# Designing a minibinder against a response regulator transcription factor

The target is a response regulator transcription factor from Gammaproteobacteria, possibly a single domain of it.

Target sequence: MKPPLIYVLDDDDSVRIALDSYIRCLGFNVETFSSGRQLLASAHLVEVSCVISDVQMPAMNGFDVLAALQQMQPPVPVILLTAFFEDCLKRKALALGATAFLSKPFSSAEMLKALEAVL

Starting binder sequence: SYEELREEAERILEEIRGREVVDDMELYMNAVFGAQQLLSMSKRLEGEDKRRAKRVVEEVLEALKEKAPPFGEIAEDFVRRMREVLRQ

Predicted complex (target, then binder):
Amino acid sequence: MKPPLIYVLDDDDSVRIALDSYIRCLGFNVETFSSGRQLLASAHLVEVSCVISDVQMPAMNGFDVLAALQQMQPPVPVILLTAFFEDCLKRKALALGATAFLSKPFSSAEMLKALEAVL
Amino acid sequence: SYEELREEAERILEEIRGREVVDDMELYMNAVFGAQQLLSMSKRLEGEDKRRAKRVVEEVLEALKEKAPPFGEIAEDFVRRMREVLRQ
């Protein structure tokens, strides 16, 4: 059985590199993107098991990405990450269908719980 | 500040160097994201503080590379890519 494919979306190079390394060490395949448009145009989008996306990004933010992925058939699971955690934003994300809404930094337990809910 | 960066780096280095190898997923995660945070802090510094901070970040990356053979190519790739970002 092939490892699940996880997409990682963050416009900060160092954050993307760190997430890539961590998620690969958990045993997943990873593809990274610096913009939501590139992610939504990617060739393997229909094969992806989960998207881990930053919220705060120029042009197409994480809520825009969430909305687009939730309109797919079947919807693509999304985990949102934010440096500016607020309970109202978490409620909004979950109401829009996000699998999880986590702060940066997150605990390994939080990320594993979110990934287990998807896979 | 450089002093805050150095203190955080010393905490990360103590955890890494206190082990013969980094084979614990939680420790690896803490080191990887700790190094990322240090790099981010270094980008906000200027002048001599920035130059000193870059050397400290490099020390952490080298320590991780030495201690993370259980994660193999994934850890080596992380260190290489972070070094590239650090030089920008």
């Amino acid at each position: 059985m092939k490892p699940p494919l996880i997409y990682v979306l963050d416009d900060d190079d160092s954050v993307r590199i760190a997430l890539d390394s961590y998620i690969r060490c958990l045993g997943f395949n990873v593809e990274t993107f610096s913009s939501g448009r590139q992610l939504l145009a990617s060739a393997h989008l229909v094969e992806v098991s989960c998207v881990i996306s930053d919220v705060q990004m120029p042009a197409m933010n994480g809520f825009d990405v969430l909305a687009a992925l939730q309109q797919m058939q079947p919807p693509v699971p999304v985990i949102l990450l934010t440096a500016f955690f607020e309970d109202c934003l978490k409620r909004k994300a979950l109401a829009l269908g996000a699998t999880a809404f986590l702060s940066k930094p997150f605990s390994s337990a939080e990320m594993l719980k979110a990934l287990e809910a998807v896979l | 500040s450089y002093e805050e960066l150095r203190e955080e780096a010393e905490r990360i280095l103590e955890e890494i160097r206190g082990r013969e190898v980094v084979d614990d997923m939680e420790l690896y995660m803490n080191a990887v994201f700790g190094a990322q945070q240090l790099l981010s802090m270094s980008k906000r510094l200027e002048g001599e503080d920035k130059r000193r901070a870059k050397r400290v970040v490099e020390e952490v990356l080298e320590a991780l590379k030495e201690k993370a053979p259980p994660f193999g190519e994934i850890a080596e790739d992380f260190v290489r890519r972070m070094r590239e970002v650090l030089r920008q």

All structures and effects on binding described here are computed, not measured.

## Trial 1

What do the binder replacements M25F, E26V and I74T do to affinity for the target?

Prediction: They reduce it greatly. Met25, on binder helix 2, lies against the target's Tyr22, Cys25 and Leu26, and the more rigid phenylalanine loses Tyr22. On helix 4, the smaller Thr74 loses the target's Arg24, while position 26 only grazes the target either way. Poorer hydrophobic fit may be the cost, and the starting design stays.

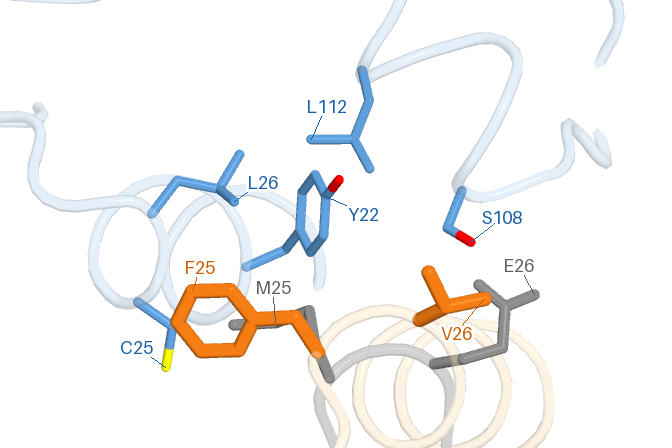
M25F and E26V near the target's Tyr22, Cys25, Leu26 and Ser108, with old side chains gray, new ones orange and target residues blue. Here and below, any dashes link polar atoms that lie close in one sampled model; the discussion ignores those that don't recur across predictions.

## Trial 2

Is binding preserved in the F33D, Q88L variant?

Prediction: No, it is reduced. The binder's Phe33, on helix 2, nestles among the target's Ala18, Leu19, Tyr22 and Phe106. Aspartate, short and charged, gives up this hydrophobic patch and only brushes the target's Pro105. That is the likelier cause, since the binder's terminal Gln88 has little contact to lose.

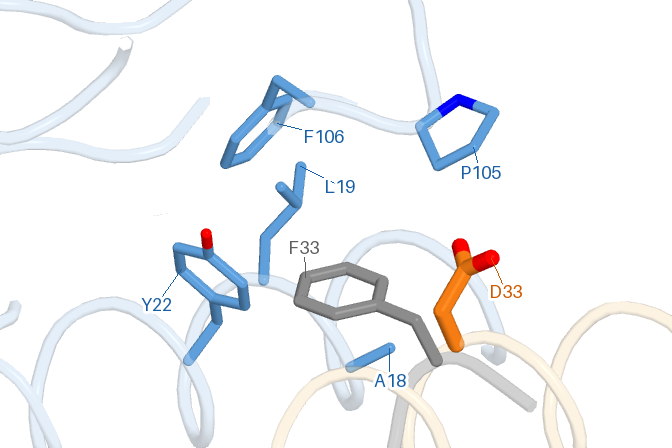
F33D with the target's Ala18, Leu19, Tyr22, Pro105 and Phe106.

## Trial 3

Tighter or looser binding after F33H, F78Y and R81A?

Prediction: Much looser. The variant cannot be placed reliably on the target, so only the old contacts offer clues. Binder positions 33 and 78 both become more polar, the latter where it covers the target's Ile17, Ala18 and Ser21. Ala81, also on helix 4, cannot keep arginine's salt bridge to the target's Asp20.

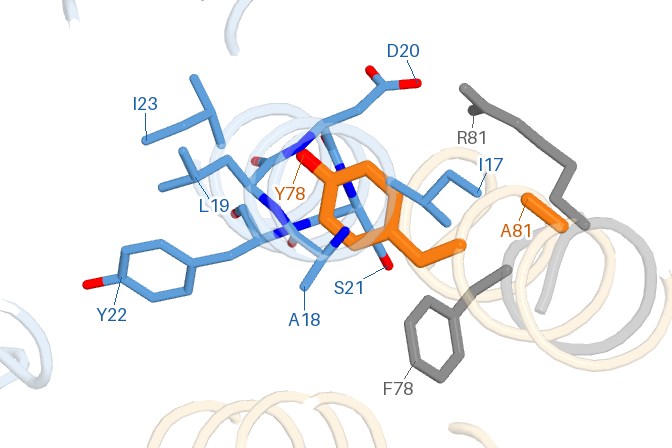
F78Y and R81A overlaid on the earlier pose, near the target's Ile17, Ala18, Asp20 and Ser21.

## Trial 4

What's the verdict on M25E, M29I and V85A?

Prediction: Favourable, as binding improves. Surprisingly, the replaced positions touch less. Glu25 only skims the target's Cys25, Ile29 keeps the target's Tyr22 but leaves Ser107 and Ser108, and position 85 stays peripheral.

Farther along helix 2, however, the binder's Ser40 gains hydrogen bonds to the target's Asp12 and Ser14, and the binder's Val32 meets the target's Ser21. The helix may be seating itself differently. All three replacements carry forward into the best design so far.

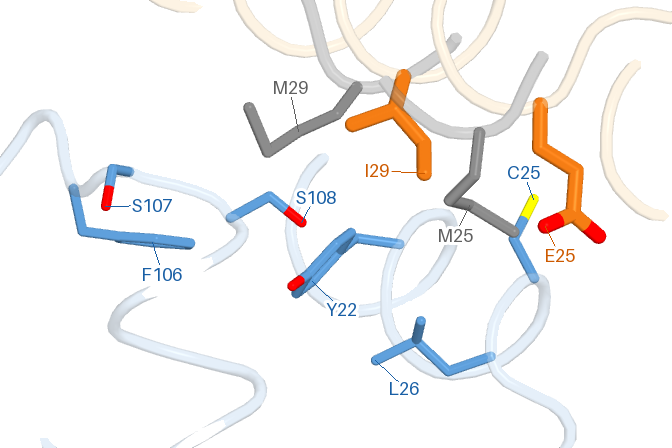
M29I and M25E near the target's Tyr22, Cys25, Leu26, Ser107 and Ser108.

## Trial 5

Do L39Q, S40H and R81L leave the target bound more firmly than the best design so far does?

Prediction: No, far less firmly, and the binding position is uncertain. The binder's Leu39 has only a glancing contact to lose. But histidine may be too bulky for Ser40's place beside the target's Asp12 and Ser14, and Leu81 has no charge to offer the target's Asp20.

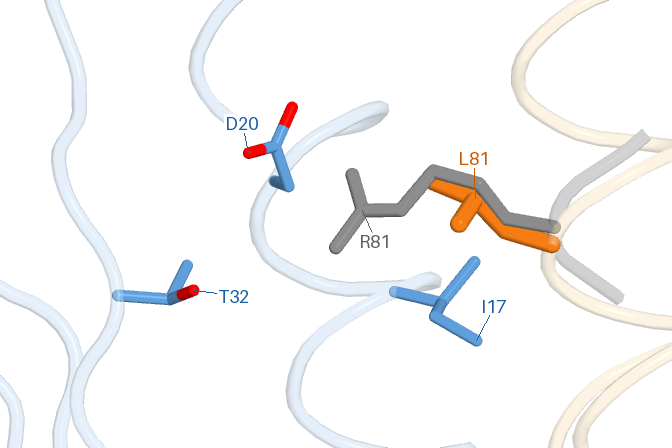
R81L overlaid on the earlier pose, near the target's Ile17 and Asp20.

## Trial 6

What effect do G18A and I29R have on affinity?

Prediction: They reduce it. Binder position 18, on helix 1, makes no lasting target contact as either residue. Arg29 keeps the target's Tyr22, reaches Ser108 and hydrogen-bonds to the backbone of Phe106. Meanwhile, the binder's Ser40 loses its hydrogen bonds and Val32 leaves the target's Ser21, so the local gain may be outweighed elsewhere.

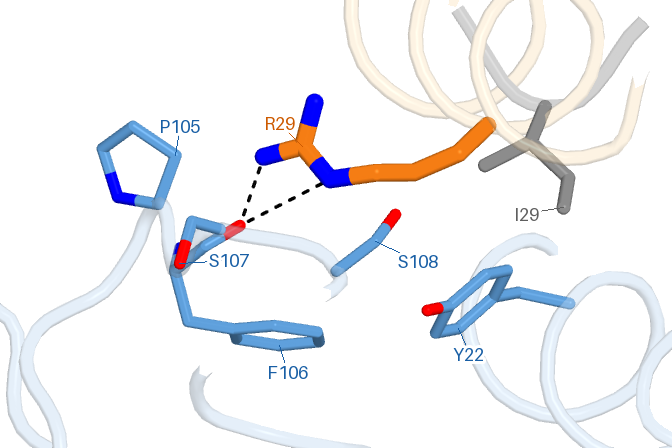
I29R with the target's Tyr22, Phe106 and Ser108.

## Trial 7

Does binding hold up with V32I, F33L and A85L?

Prediction: No, it weakens. Leu33 is hydrophobic, yet it keeps only the target's Phe106, losing Ala18, Leu19 and Tyr22. Ile32 trades the target's Ala18 for Tyr22, and Leu85 gains its Asp13, Ser14 and Ile17. These additions apparently fail to offset the missing ring and the hydrogen bonds that the binder's Ser40 also loses.

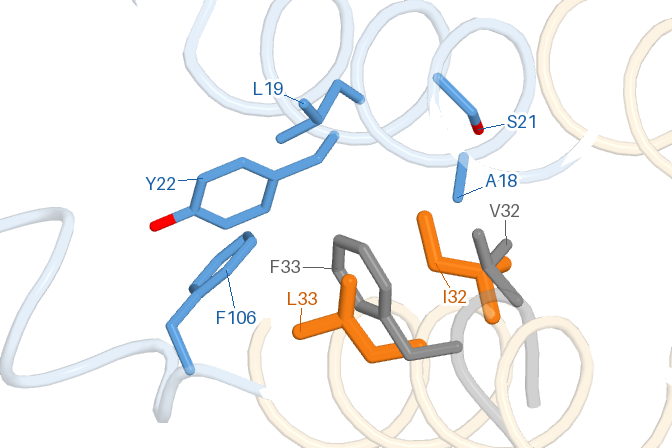
F33L and V32I among the target's Ala18, Leu19, Ser21, Tyr22 and Phe106.

## Trial 8

Is the grip tighter or looser with F33I, K43R and I74Y?

Prediction: Far looser, with no dependable placement. The branched Ile33 may fill the hydrophobic patch poorly, and Tyr74 adds bulk where isoleucine meets the target's Arg24 and Cys25. Arg43, on helix 2, keeps the charge that lysine pairs with the target's Asp12, but its separate effect is unknown.

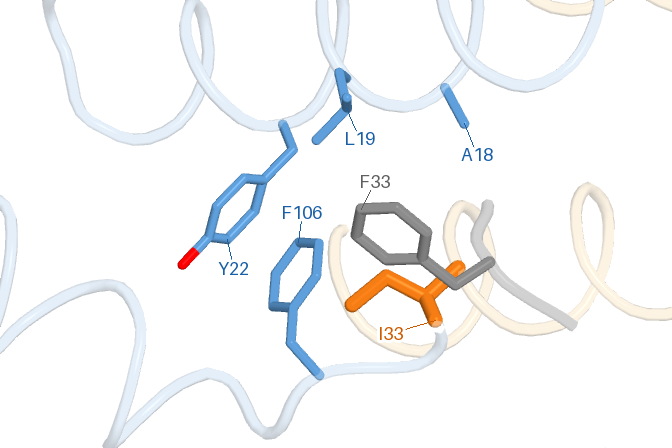
F33I overlaid on the earlier pose, among the target's Ala18, Leu19, Tyr22 and Phe106.

## Trial 9

How should we judge S40N and R81K?

Prediction: Very unfavourable, with much weaker binding. Lys81 preserves both the contact with the target's Ile17 and the salt bridge to Asp20. Asn40, although able to hydrogen-bond, no longer engages the target's Asp12 or Ser14, and the binder's Val32, Ile74 and Met82 also shed contacts. Conserving charge and polarity does not guarantee the same fit.

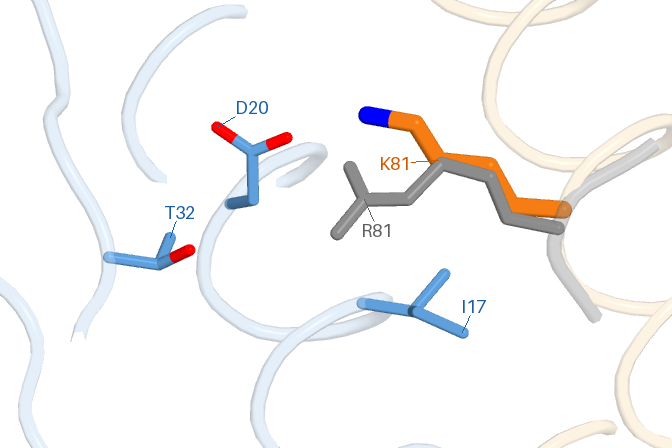
R81K beside the target's Ile17 and Asp20.

## Trial 10

Would Y28L, Q36A and D77E hold the target more firmly than the best design so far?

Prediction: No, much less firmly. On helix 2, Tyr28 hydrogen-bonds to the target's Ser21 and rests against Cys25, whereas leucine does neither. Ala36 still touches the target's Ser14 but loses glutamine's hydrogen bond to it, along with Val15 and Ala18. Binder position 77 stays out of steady contact, so suspicion falls on the other two.

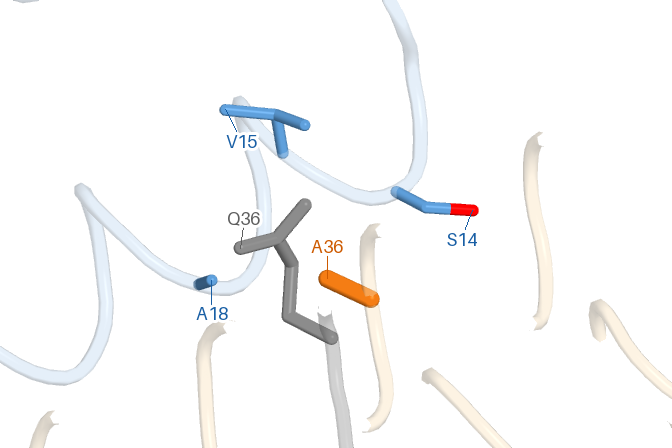
Q36A with the target's Ser14, Val15 and Ala18.

## Trial 11

What happens to affinity with Y28P, F33G and F78A?

Prediction: It falls sharply, and no trustworthy complex emerges. The binder loses aromatic rings that cover the target's helix from Ile17 to Cys25. Proline and glycine also tend to destabilize helices, so helix 2 itself may suffer.

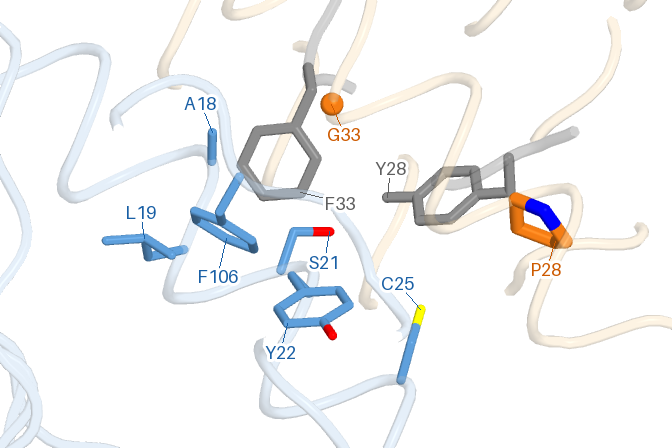
F33G and Y28P overlaid on the earlier pose, near the target's Ala18, Ser21, Tyr22, Cys25 and Phe106.

## Trial 12

Is binding maintained after E25D, I74T and R81G?

Prediction: No, it is greatly reduced. Asp25 grazes the target's Cys25 just as glutamate does. Thr74 exchanges the target's Arg24 and Cys25 for Ser21, and Gly81 gives up the salt bridge to the target's Asp20. With the binder's Ser40 also losing its hydrogen bonds, both contacting helices appear to loosen.

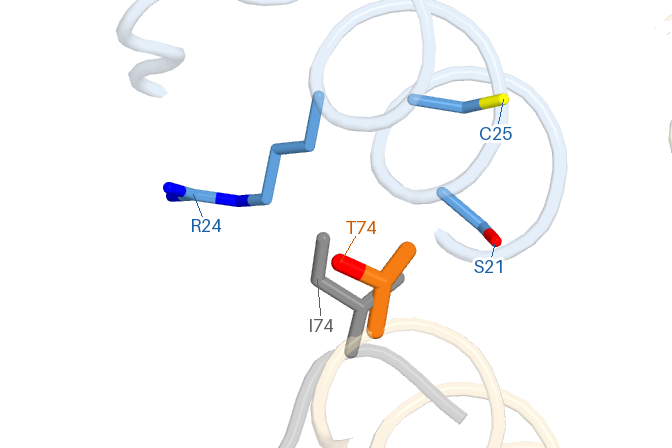
I74T near the target's Ser21, Arg24 and Cys25.

## Trial 13

Tighter or looser with Q36L and F71M?

Prediction: Looser by a wide margin, with the binder's placement in doubt. Leu36 brings a branched, nonpolar side chain to the target's Ser14, where glutamine makes a hydrogen bond. Met71 removes the ring with which binder helix 3 touches the target's Cys25. Either could contribute.

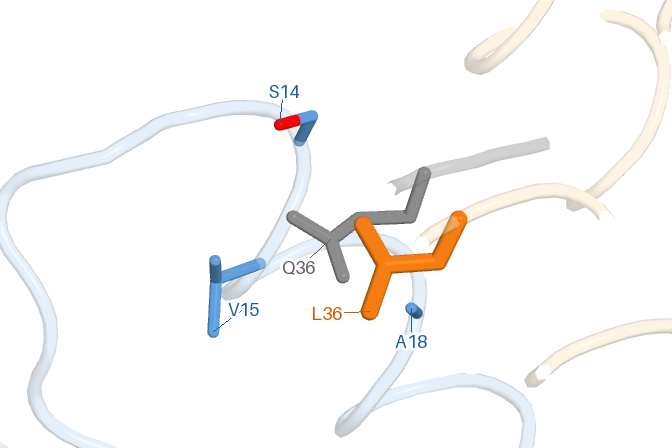
Q36L with the target's Ser14, Val15 and Ala18.

## Trial 14

What's the verdict on I29A and F78M?

Prediction: Strongly unfavourable, with weaker binding and no reliable arrangement. Ala29 may be too short to reach the target's Tyr22 as isoleucine does. The flexible Met78 may be a poor substitute for a flat ring against the target's Ile17 and Ser21.

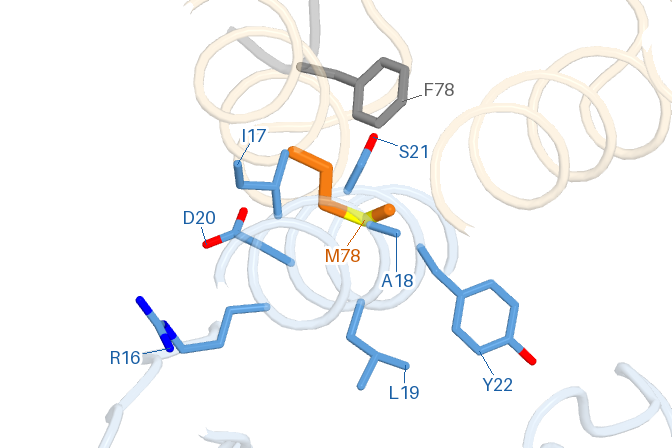
F78M overlaid on the earlier pose, near the target's Ile17, Ala18 and Ser21.

## Trial 15

Is the target bound more firmly with Q36R, F71Y and R81I than with the best design so far?

Prediction: No, far less firmly, and the complex is poorly defined. Arg36 could crowd the target's Ser14, Val15 and Ala18. Tyr71 adds a hydroxyl near the target's Cys25, and Ile81 removes the positive charge facing its Asp20. Their effects cannot be separated.

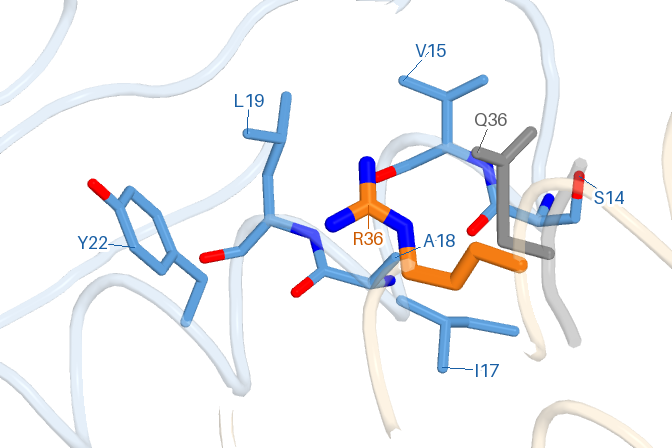
Q36R overlaid on the earlier pose, near the target's Ser14, Val15 and Ala18.

## Trial 16

What do I29L, S40T and K43N do to affinity?

Prediction: They lower it. Leu29 still meets the target's Tyr22, and Thr40 keeps a hydroxyl that hydrogen-bonds to the target's Asp12 and Ser14. The neutral, shorter Asn43 loses lysine's salt bridge to that same Asp12, making it the most plausible cause.

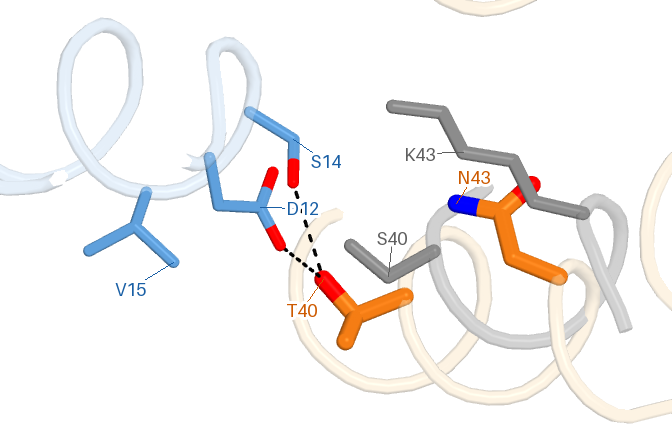
S40T and K43N beside the target's Asp12, Ser14 and Val15.

## Trial 17

Is binding preserved in the I29R, Q36G variant?

Prediction: Preserved and improved, so both replacements carry forward. Arg29 now lies along the target's Tyr22, Cys25 and Leu26, while Gly36 gives up glutamine's hydrogen bond to the target's Ser14. The binder's Leu5 gains the target's Pro105, and its Phe33 gains the target's Ser107, although binder residues Ser40, Ile74 and Met82 lose some contact.

In trial 6, the same arginine points toward the target's Phe106, and predicted binding weakens. Removing the side chain at binder position 36 may let helix 2 settle differently, but neither replacement is tested alone.

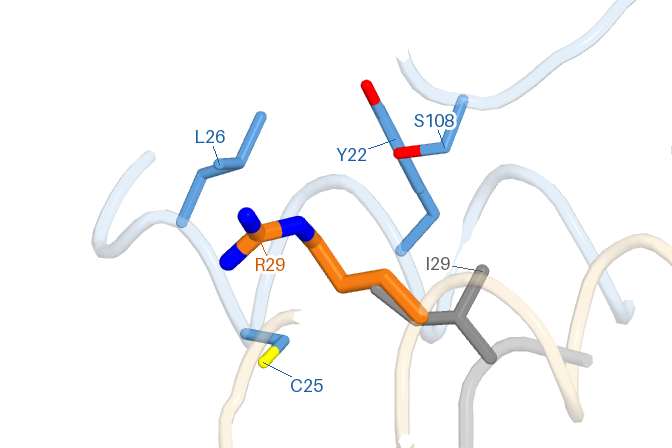
I29R with the target's Tyr22, Cys25, Leu26 and Ser108.

## What this target wants from a binder

The best design overall comes from trial 17. It differs from the start by M25E, M29R, Q36G and V85A, and is predicted to bind more tightly, with a confidently modelled interface.

Final binder sequence: SYEELREEAERILEEIRGREVVDDEELYRNAVFGAGQLLSMSKRLEGEDKRRAKRVVEEVLEALKEKAPPFGEIAEDFVRRMREALRQ

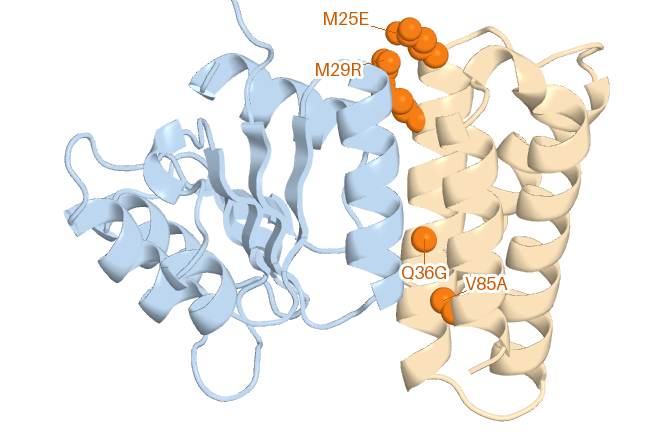
The whole final complex, with the target pale blue, the binder pale orange and side chains that differ from the start as orange spheres.

Every trial combines replacements, so preferences at single positions are inferences. The predictions favor an aromatic center, with the binder's Phe33 among the target's Ala18, Leu19, Tyr22, Phe106 and Met111. Around it, the binder's Tyr28 hydrogen-bonds to the target's Ser21, and its Phe78 covers the target's Ile17, Ala18 and Ser21. The binder's Val32, Phe71 and Ile74 extend this hydrophobic surface, and its Gln37 hydrogen-bonds to the backbone of the target's Phe106.

Facing the target's acidic residues, the predictions favor positive charge, with the binder's Lys43 at Asp12 and Asp13 and its Arg81 at Asp20. A small hydroxyl side chain at binder position 40 suits the target's Asp12. Arginine at binder position 29 is favored when paired with glycine at 36, even though variants with alanine, leucine or arginine at 36 fare badly in other combinations.

The predictions argue against replacing the binder's aromatic rings, even with other hydrophobic side chains, against neutralizing positions 43 or 81, and against a bulky side chain at 40. They also warn against judging a replacement only by its own contacts, because the whole helix has to fit.